Minibinder substitutions against a Streptomyces peptidoglycan-binding domain-containing protein

The binder covers a patch of the target where helices meet a long loop, a surface that mixes tryptophan, proline and isoleucine side chains with charged groups and exposed backbone. All structures and binding outcomes here are computational predictions, and none has been measured in an assay.

Target sequence, possibly one domain of the protein: MRPHIMKRTAVSIVAATGIAAGSLAGATVSTAAPDTSVRQTAVTGEVGTLAVYNFGLSDSQAKGIQRWLAARWDYNDLIDGDLGSNSWKAFQRHLKADWGYGDSVDGIPGKNTIKALQRKLSQPAYGYDGPIDGIAGDGTKAAFKKFADWAKSAY

Starting binder: MRLREVRREFYRRLKEAGYGALLFSEDPPFSAHMEDGRVRLYFPNLPPEVQAELRRIFEEVLAEFQ

Predicted structure:
């Protein structure tokens, strides 16, 4: 009897607000993500809001994430496959609520955003197995593609 | 580093205990990951009694790989 109730309870348990484990202190980090230096070049600073950080996702994968963000995290911009500032603001709201992102919601996926993303991507379905280091390397990008594929099929 | 082996055994035990659905759920969030040189379990939104059970299982698994 109890094992069946526990199974249903575990499946149907809705996440309470807040951080249960309290181990999110590692989300505080000093600097911006180093992998963005190439994209910030001669396009100039006055068009910085046009910066797109897809991290290797295809157009359809990025659109899947945008549909998920629109459904759950108050994304109100185009489903265009370009993860720009408004996409990353919505993603940061998710990461702040659930994955220990402690900085401002600024739409720039800096080091602390990537650390929180790596915690999310460590979920069993996405399988990130590298360190939580805030560096969007190949392992992070591969797991991000798995999450995007999930979002694409679910939304 | 033994992250993959710890995860494989931990996920197997979660399925046996009736928590298999957590392995594919976005809500509530759940992961086991490498942070600060250690394997850590993260489940910020689970009820306290579920957290305690998952922590117990996880600690038993860790003891096997220490």
């Amino acid at each position: 009897m109890r094992p069946h109730i526990m199974k249903r309870t575990a499946v149907s348990i809705v996440a309470a607000t807040g951080i249960a484990a309290g181990s999110l202190a590692g989300a505080t980090v000093s600097t911006a993500a180093p992998d963005t230096s190439v994209r910030q070049t001669a396009v100039t600073g006055e068009v910085g809001t046009l910066a797109v950080y897809n991290f290797g996702l295809s157009d359809s994968q990025a659109k899947g994430i945008q549909r998920w963000l629109a459904a759950r995290w108050d994304y109100n911009d185009l489903i265009d496959g370009d993860l720009g500032s408004n996409s990353w603001k919505a993603f940061q709201r998710h990461l702040k609520a659930d994955w220990g992102y402690g900085d401002s919601v600024d739409g720039i996926p800096g080091k602390n955003t990537i650390k929180a993303l790596q915690r999310k991507l460590s979920q069993p379905a996405y399988g990130y197995d590298g360190p939580i280091d805030g560096i969007a390397g190949d392992g992070t990008k591969a797991a991000f593609k798995k999450f995007a594929d999930w979002a694409k099929s679910a939304y | 580093m033994r992250l993959r082996e710890v995860r494989r055994e931990f996920y197997r035990r979660l399925k046996e205990a009736g928590y298999g659905a957590l392995l594919f759920s976005e809500d509530p969030p759940f992961s086991a990951h490498m942070e600060d040189g250690r394997v850590r379990l993260y489940f910020p939104n689970l009820p306290p009694e579920v957290q305690a059970e998952l922590r117990r299982i996880f600690e038993e698994v860790l003891a096997e790989f220490q």

The binder's first helix lies against the target's Pro124 and Asp129, while its first strand runs past Trp99 and Ile132. Substitutions always refer to the 66-residue binder, so higher residue numbers always belong to the target. Each candidate is compared with the parent, the best design up to that point.

Introduced into the parent, Arg40Glu produces essentially no change in predicted binding. Neither side chain holds a steady contact from this spot on the second strand, which probably explains why reversing the charge matters so little, even though the pose moves. The parent stays.

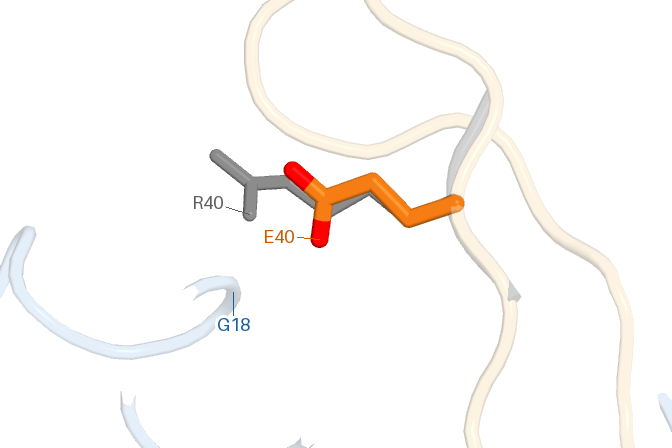
Arg40Glu near target Gly18, with the old binder overlaid on the new pose, the old side chain gray, the new one orange and target residues blue. Here and below, any dashes link polar atoms that lie close in one sampled model; a bond that most other predictions lack is treated as absent in the text.

The Tyr42Trp change seems to help predicted binding. Tyrosine on the binder's second strand rests against Trp99. In a shifted pose, tryptophan keeps that contact, reaches Gly100 and hydrogen-bonds to the Asp98 backbone. Its larger ring plausibly covers this helix end more fully. This candidate becomes the parent.

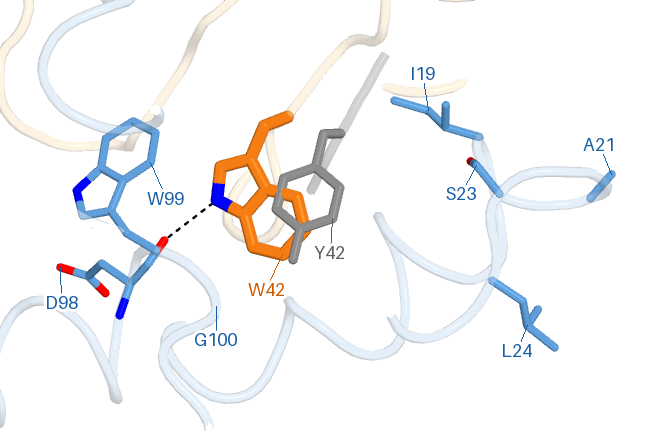
Tyr42Trp with target residues including Asp98, Trp99 and Gly100.

Against the target, the variant with Leu23Glu and Glu35Met is predicted to perform far worse than the parent. Binder Leu23 had leaned on Pro124, and Glu35 had paired with Arg119 and touched Ile132; now no reliable pose emerges. A new charge beside proline or the loss of a salt bridge could each be responsible. Both substitutions are dropped.

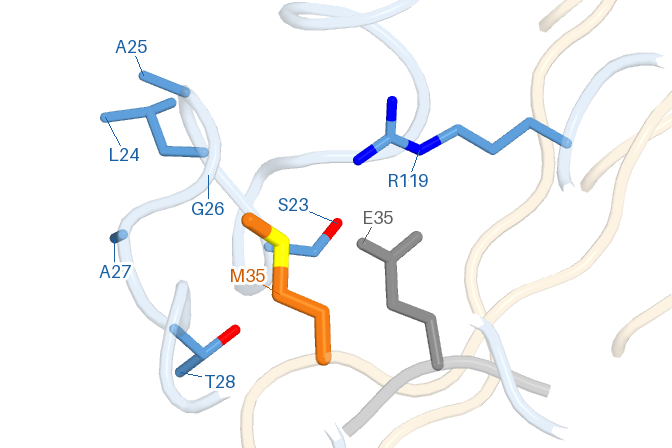
Glu35Met, overlaid on the earlier pose, with target Arg119 and Ser23 through Thr28.

Glu26Leu produces a large loss in predicted binding. In the parent, this loop glutamate forms a salt bridge with Lys120, hydrogen-bonds to Tyr126 and lies against Trp150. Leucine can supply neither polar interaction, a likely reason the model cannot place the variant with confidence. Glutamate stays.

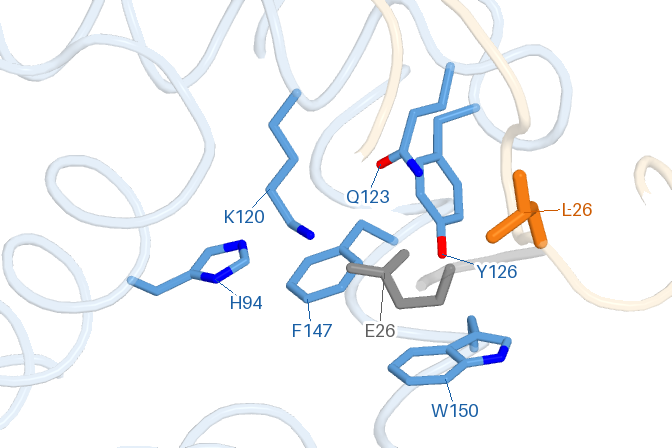
Leu26 from Glu26Leu, overlaid on the earlier pose, with target residues including Lys120, Tyr126 and Trp150.

The Pro44Ala change appears to help greatly in the prediction. The loop proline only grazed the target, whereas alanine settles against Asp98 and Trp99, perhaps because the backbone is freer. As the pose shifts, binder Asp27 takes over the Lys120 salt bridge from Glu26, and both Asp27 and the Pro28 backbone hydrogen-bond to Gln123. This is the new parent.

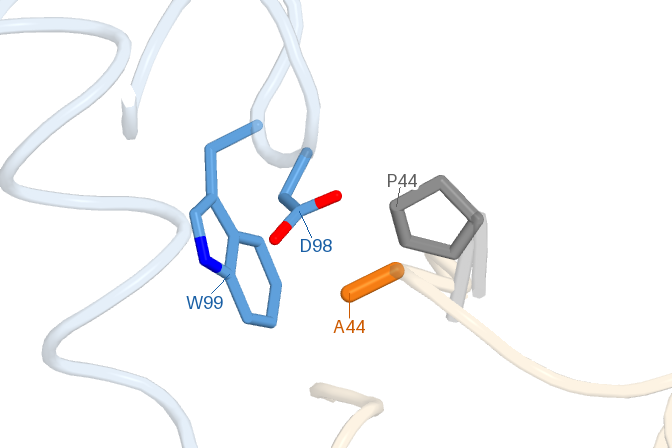
Pro44Ala with target Asp98 and Trp99, the old binder overlaid on the new pose.

The Phe43Tyr variant is predicted to perform far worse than the parent. Phenylalanine merely brushes Asp98, and tyrosine makes no lasting contact. The binder moves and its Ala44 leaves Trp99, so the hydroxyl may act indirectly, by disturbing how the second strand sits. It is not kept.

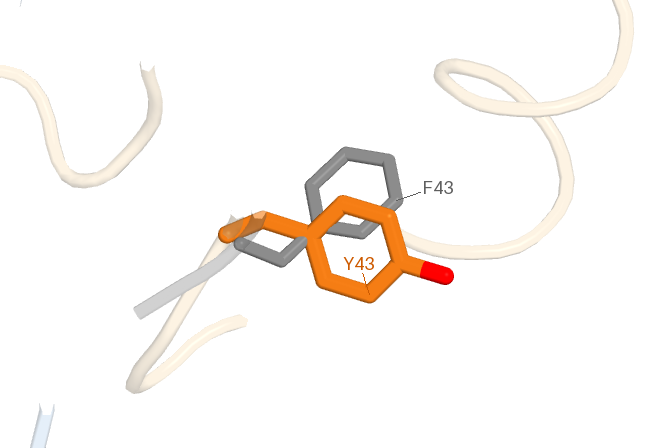
Phe43Tyr, with no target residue near enough to draw.

In the parent's first helix, Tyr11Ile causes a large drop in predicted binding. The tyrosine lies against Pro124, and with isoleucine there is no dependable pose. Aromatic rings stack well on proline, and a shorter, branched side chain probably cannot do the same job. Tyrosine stays.

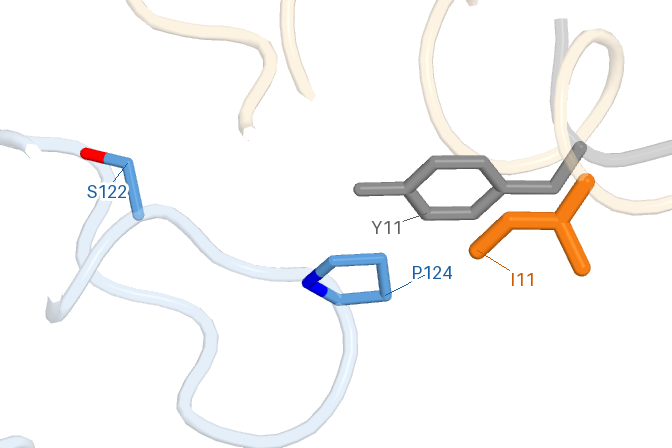
Tyr11Ile with target Ser122 and Pro124.

The Ser31Ala change seems to improve predicted binding. Serine on the first strand touches Trp99 and Ser122 and hydrogen-bonds to the Arg119 backbone. Alanine gives up that bond, keeps the other contacts and adds Gln123, suggesting that a small nonpolar group suits this spot beside the tryptophan. It is carried forward.

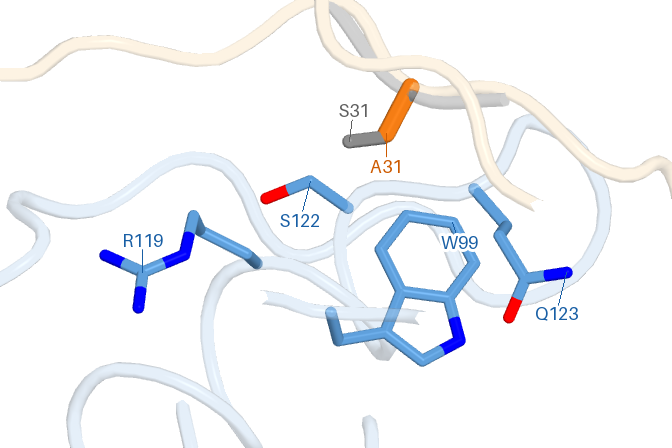
Ser31Ala with target Trp99, Arg119, Ser122 and Gln123.

The candidate carrying Leu23Tyr and Pro28Tyr fares far worse than the parent in the prediction. Binder Tyr23 still meets Pro124, but Tyr28 loses the proline's backbone bond to Gln123 and its fit against Pro124 and Ala125. In the altered pose, Glu26 replaces Asp27 at Lys120 and Gln123. The loop is a suspect, though the two effects cannot be separated, and neither substitution is kept.

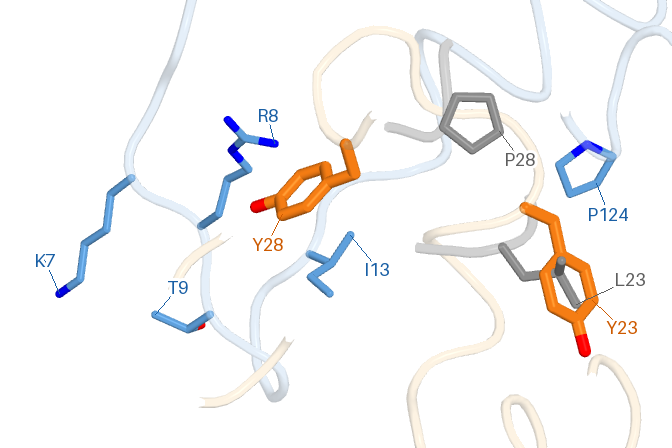
Leu23Tyr and Pro28Tyr with target residues including Pro124, the old binder overlaid on the new pose.

Introduced into the parent, Phe30Trp produces a loss in predicted binding. Either ring on the first strand contacts Pro124, but with tryptophan the pose shifts, binder Leu23 leaves that proline and Asp27 yields Lys120 to Glu26. The extra bulk may fit poorly among this parent's side chains. The parent is unchanged.

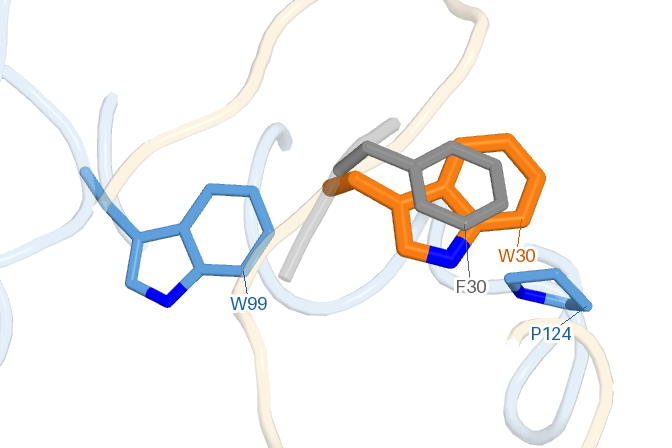
Phe30Trp with target Trp99 and Pro124, the old binder overlaid on the new pose.

The reversal Trp42Tyr seems to hurt predicted binding badly. Tryptophan spans Trp99, Gly100 and Arg119 while bonding to the Asp98 backbone, and tyrosine retains only Arg119. New contacts from binder His33 apparently fail to compensate. Tryptophan stays.

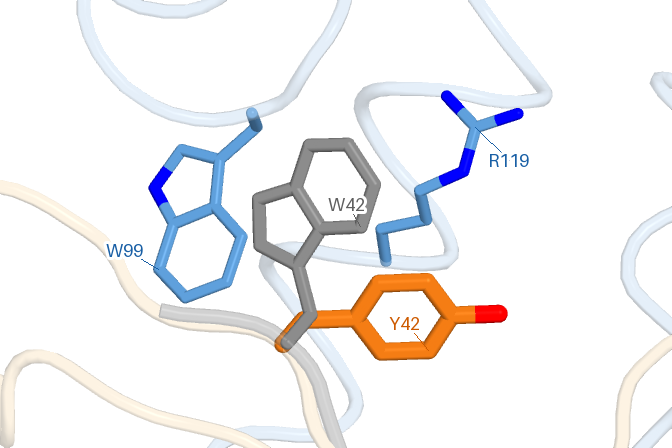
Trp42Tyr with target Trp99 and Arg119, the old binder overlaid on the new pose.

The Phe43Val variant is modelled as performing far worse than the parent. Valine loses only a glancing contact with Asp98, yet the pose changes and binder Asp27 leaves Tyr126 and Trp150. The position's own contacts do not explain so large an effect. The candidate is set aside.

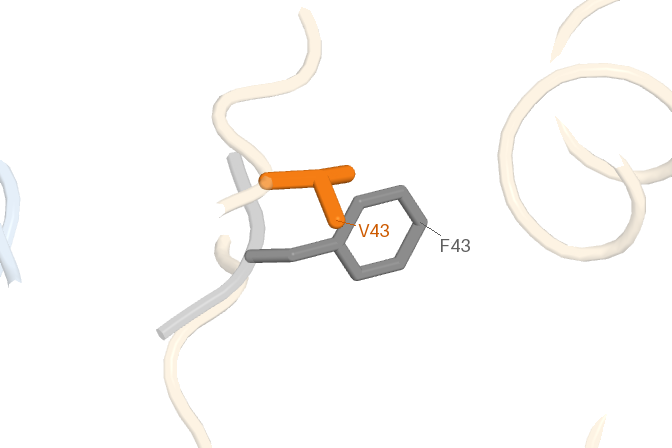
Phe43Val, with no target residue within drawing range.

Pro28Ile brings a large loss in predicted binding. Isoleucine only skims Gln123, without the proline's backbone bond or its contact with Pro124 and Ala125. Binder Asp27 turns from Lys120 and Gln123 to Arg72, which suggests that the rigid proline helps aim its acidic neighbor. Proline stays.

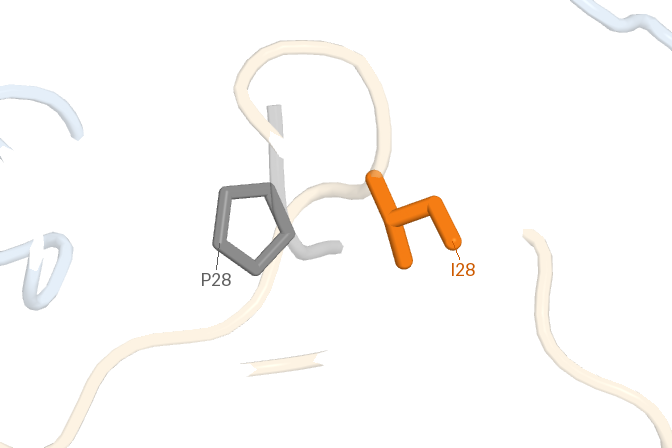
Pro28Ile, the old binder overlaid on the new pose, with no target residue close enough to show.

Together, Leu3Asn and Arg7Lys seem to hurt predicted binding severely. In the first helix, lysine preserves the arginine's bond to the Tyr128 backbone and adds a salt bridge with Asp129, while asparagine loses the leucine's contact with Asp129. The added charge pair is evidently not enough, but neither substitution can be blamed alone. Both are dropped.

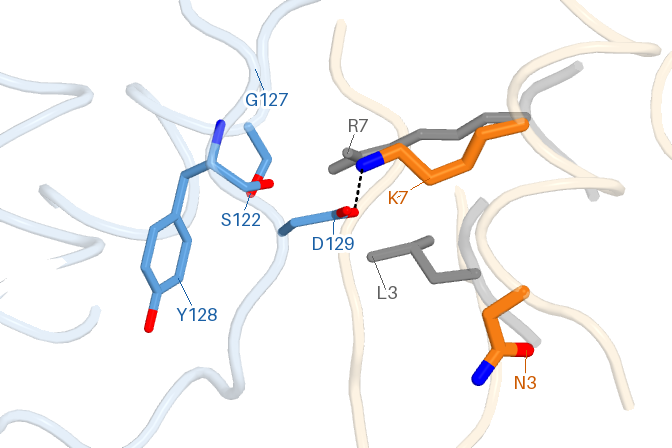
Leu3Asn and Arg7Lys with target Ser122, Gly127, Tyr128 and Asp129.

Against the target, the Pro28Glu variant is predicted to perform worse than the parent. Glutamate holds none of the proline's contacts, and binder Asp27 again trades Lys120 and Gln123 for Arg72. A charged replacement thus rearranges the loop much as a nonpolar one does, pointing to backbone shape as the cause. The parent stands.

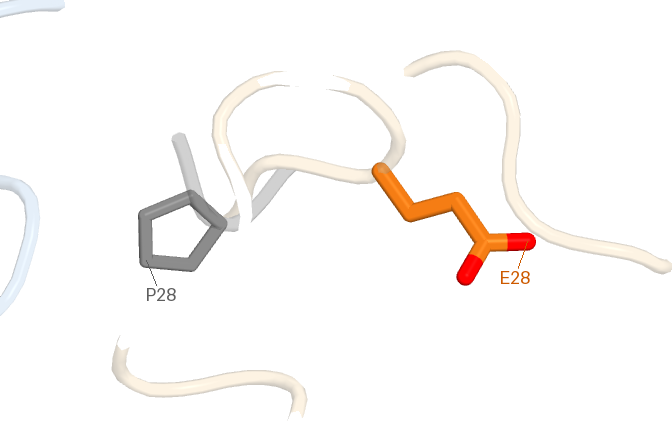
Pro28Glu, the old binder overlaid on the new pose, with no target residue near enough to appear.

Introduced together, Phe30Trp and Phe43Val produce a gain in predicted binding, although each was unfavorable alone. Binder Trp30 keeps the Pro124 contact, and Val43 has no steady one. In the new pose, binder Phe24 replaces Leu23 at Pro124, Arg7 bonds to the Ser122 backbone and Pro29 meets Asp98, while Pro28 loses its bond to Gln123. The smaller valine may make room for the larger ring. The pair enters the parent.

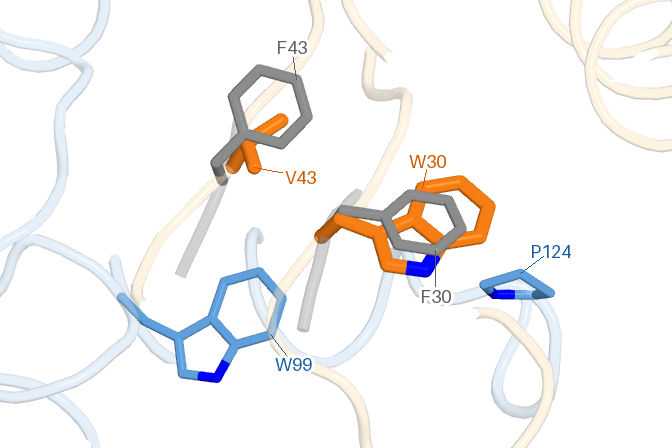
Phe30Trp and Phe43Val with target Trp99 and Pro124, the old binder overlaid on the new pose.

The combination of Trp30Phe and Trp42Tyr appears to hurt predicted binding greatly. Binder Phe30 only grazes Pro124, and Phe24 leaves it. Tyr42 still bonds to the Asp98 backbone and touches Trp99, so the loss is not simply a missing hydrogen bond there. Each reversal was unfavorable in an earlier setting, and their shares here are unknown. Both tryptophans stay.

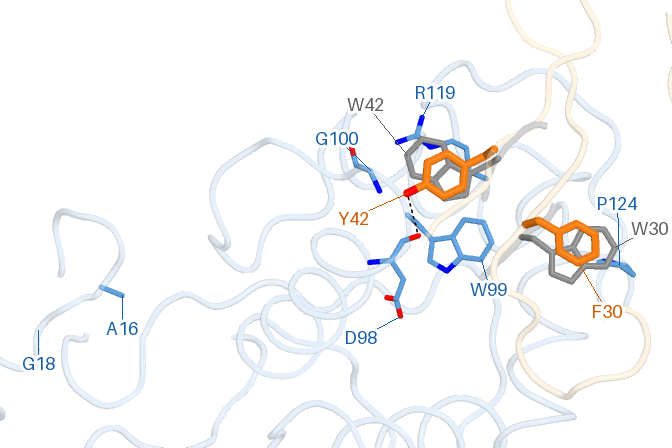
Trp30Phe and Trp42Tyr with target residues including Asp98, Trp99, Gly100, Arg119 and Pro124.

The best design overall carries Phe30Trp, Ser31Ala, Tyr42Trp, Phe43Val and Pro44Ala. It is predicted to bind far better than the start, with a confidently modelled interface.

Final binder: MRLREVRREFYRRLKEAGYGALLFSEDPPWAAHMEDGRVRLWVANLPPEVQAELRRIFEEVLAEFQ

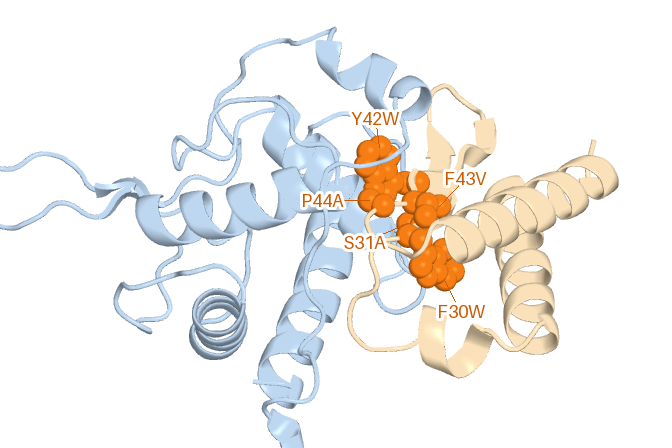
The final complex, with the target pale blue, the binder pale orange and side chains that differ from the start as orange spheres.

Around target Asp98 and Trp99, the predictions favor a broad tryptophan at binder position 42 and small alanines at 31 and 44. At Pro124 they favor aromatic cover from binder Tyr11, Phe24 and Trp30, with Trp30 favored only alongside Val43. Target Lys120 appears to want an acidic loop residue, finally Asp27, with Pro28 shaping the loop. Binder Leu3, Arg4 and Arg7 hold the Tyr128 and Asp129 stretch, and the Met34 backbone pairs with Ile132, although none of these is changed on its own.

The predictions argue against replacing binder Pro28, shrinking the ring at 42, putting isoleucine at 11, or putting leucine at 26 while that residue supplies the salt bridge. They also disfavor changing position 30 or 43 alone, since a residue with almost no target contact can still decide whether another substitution helps.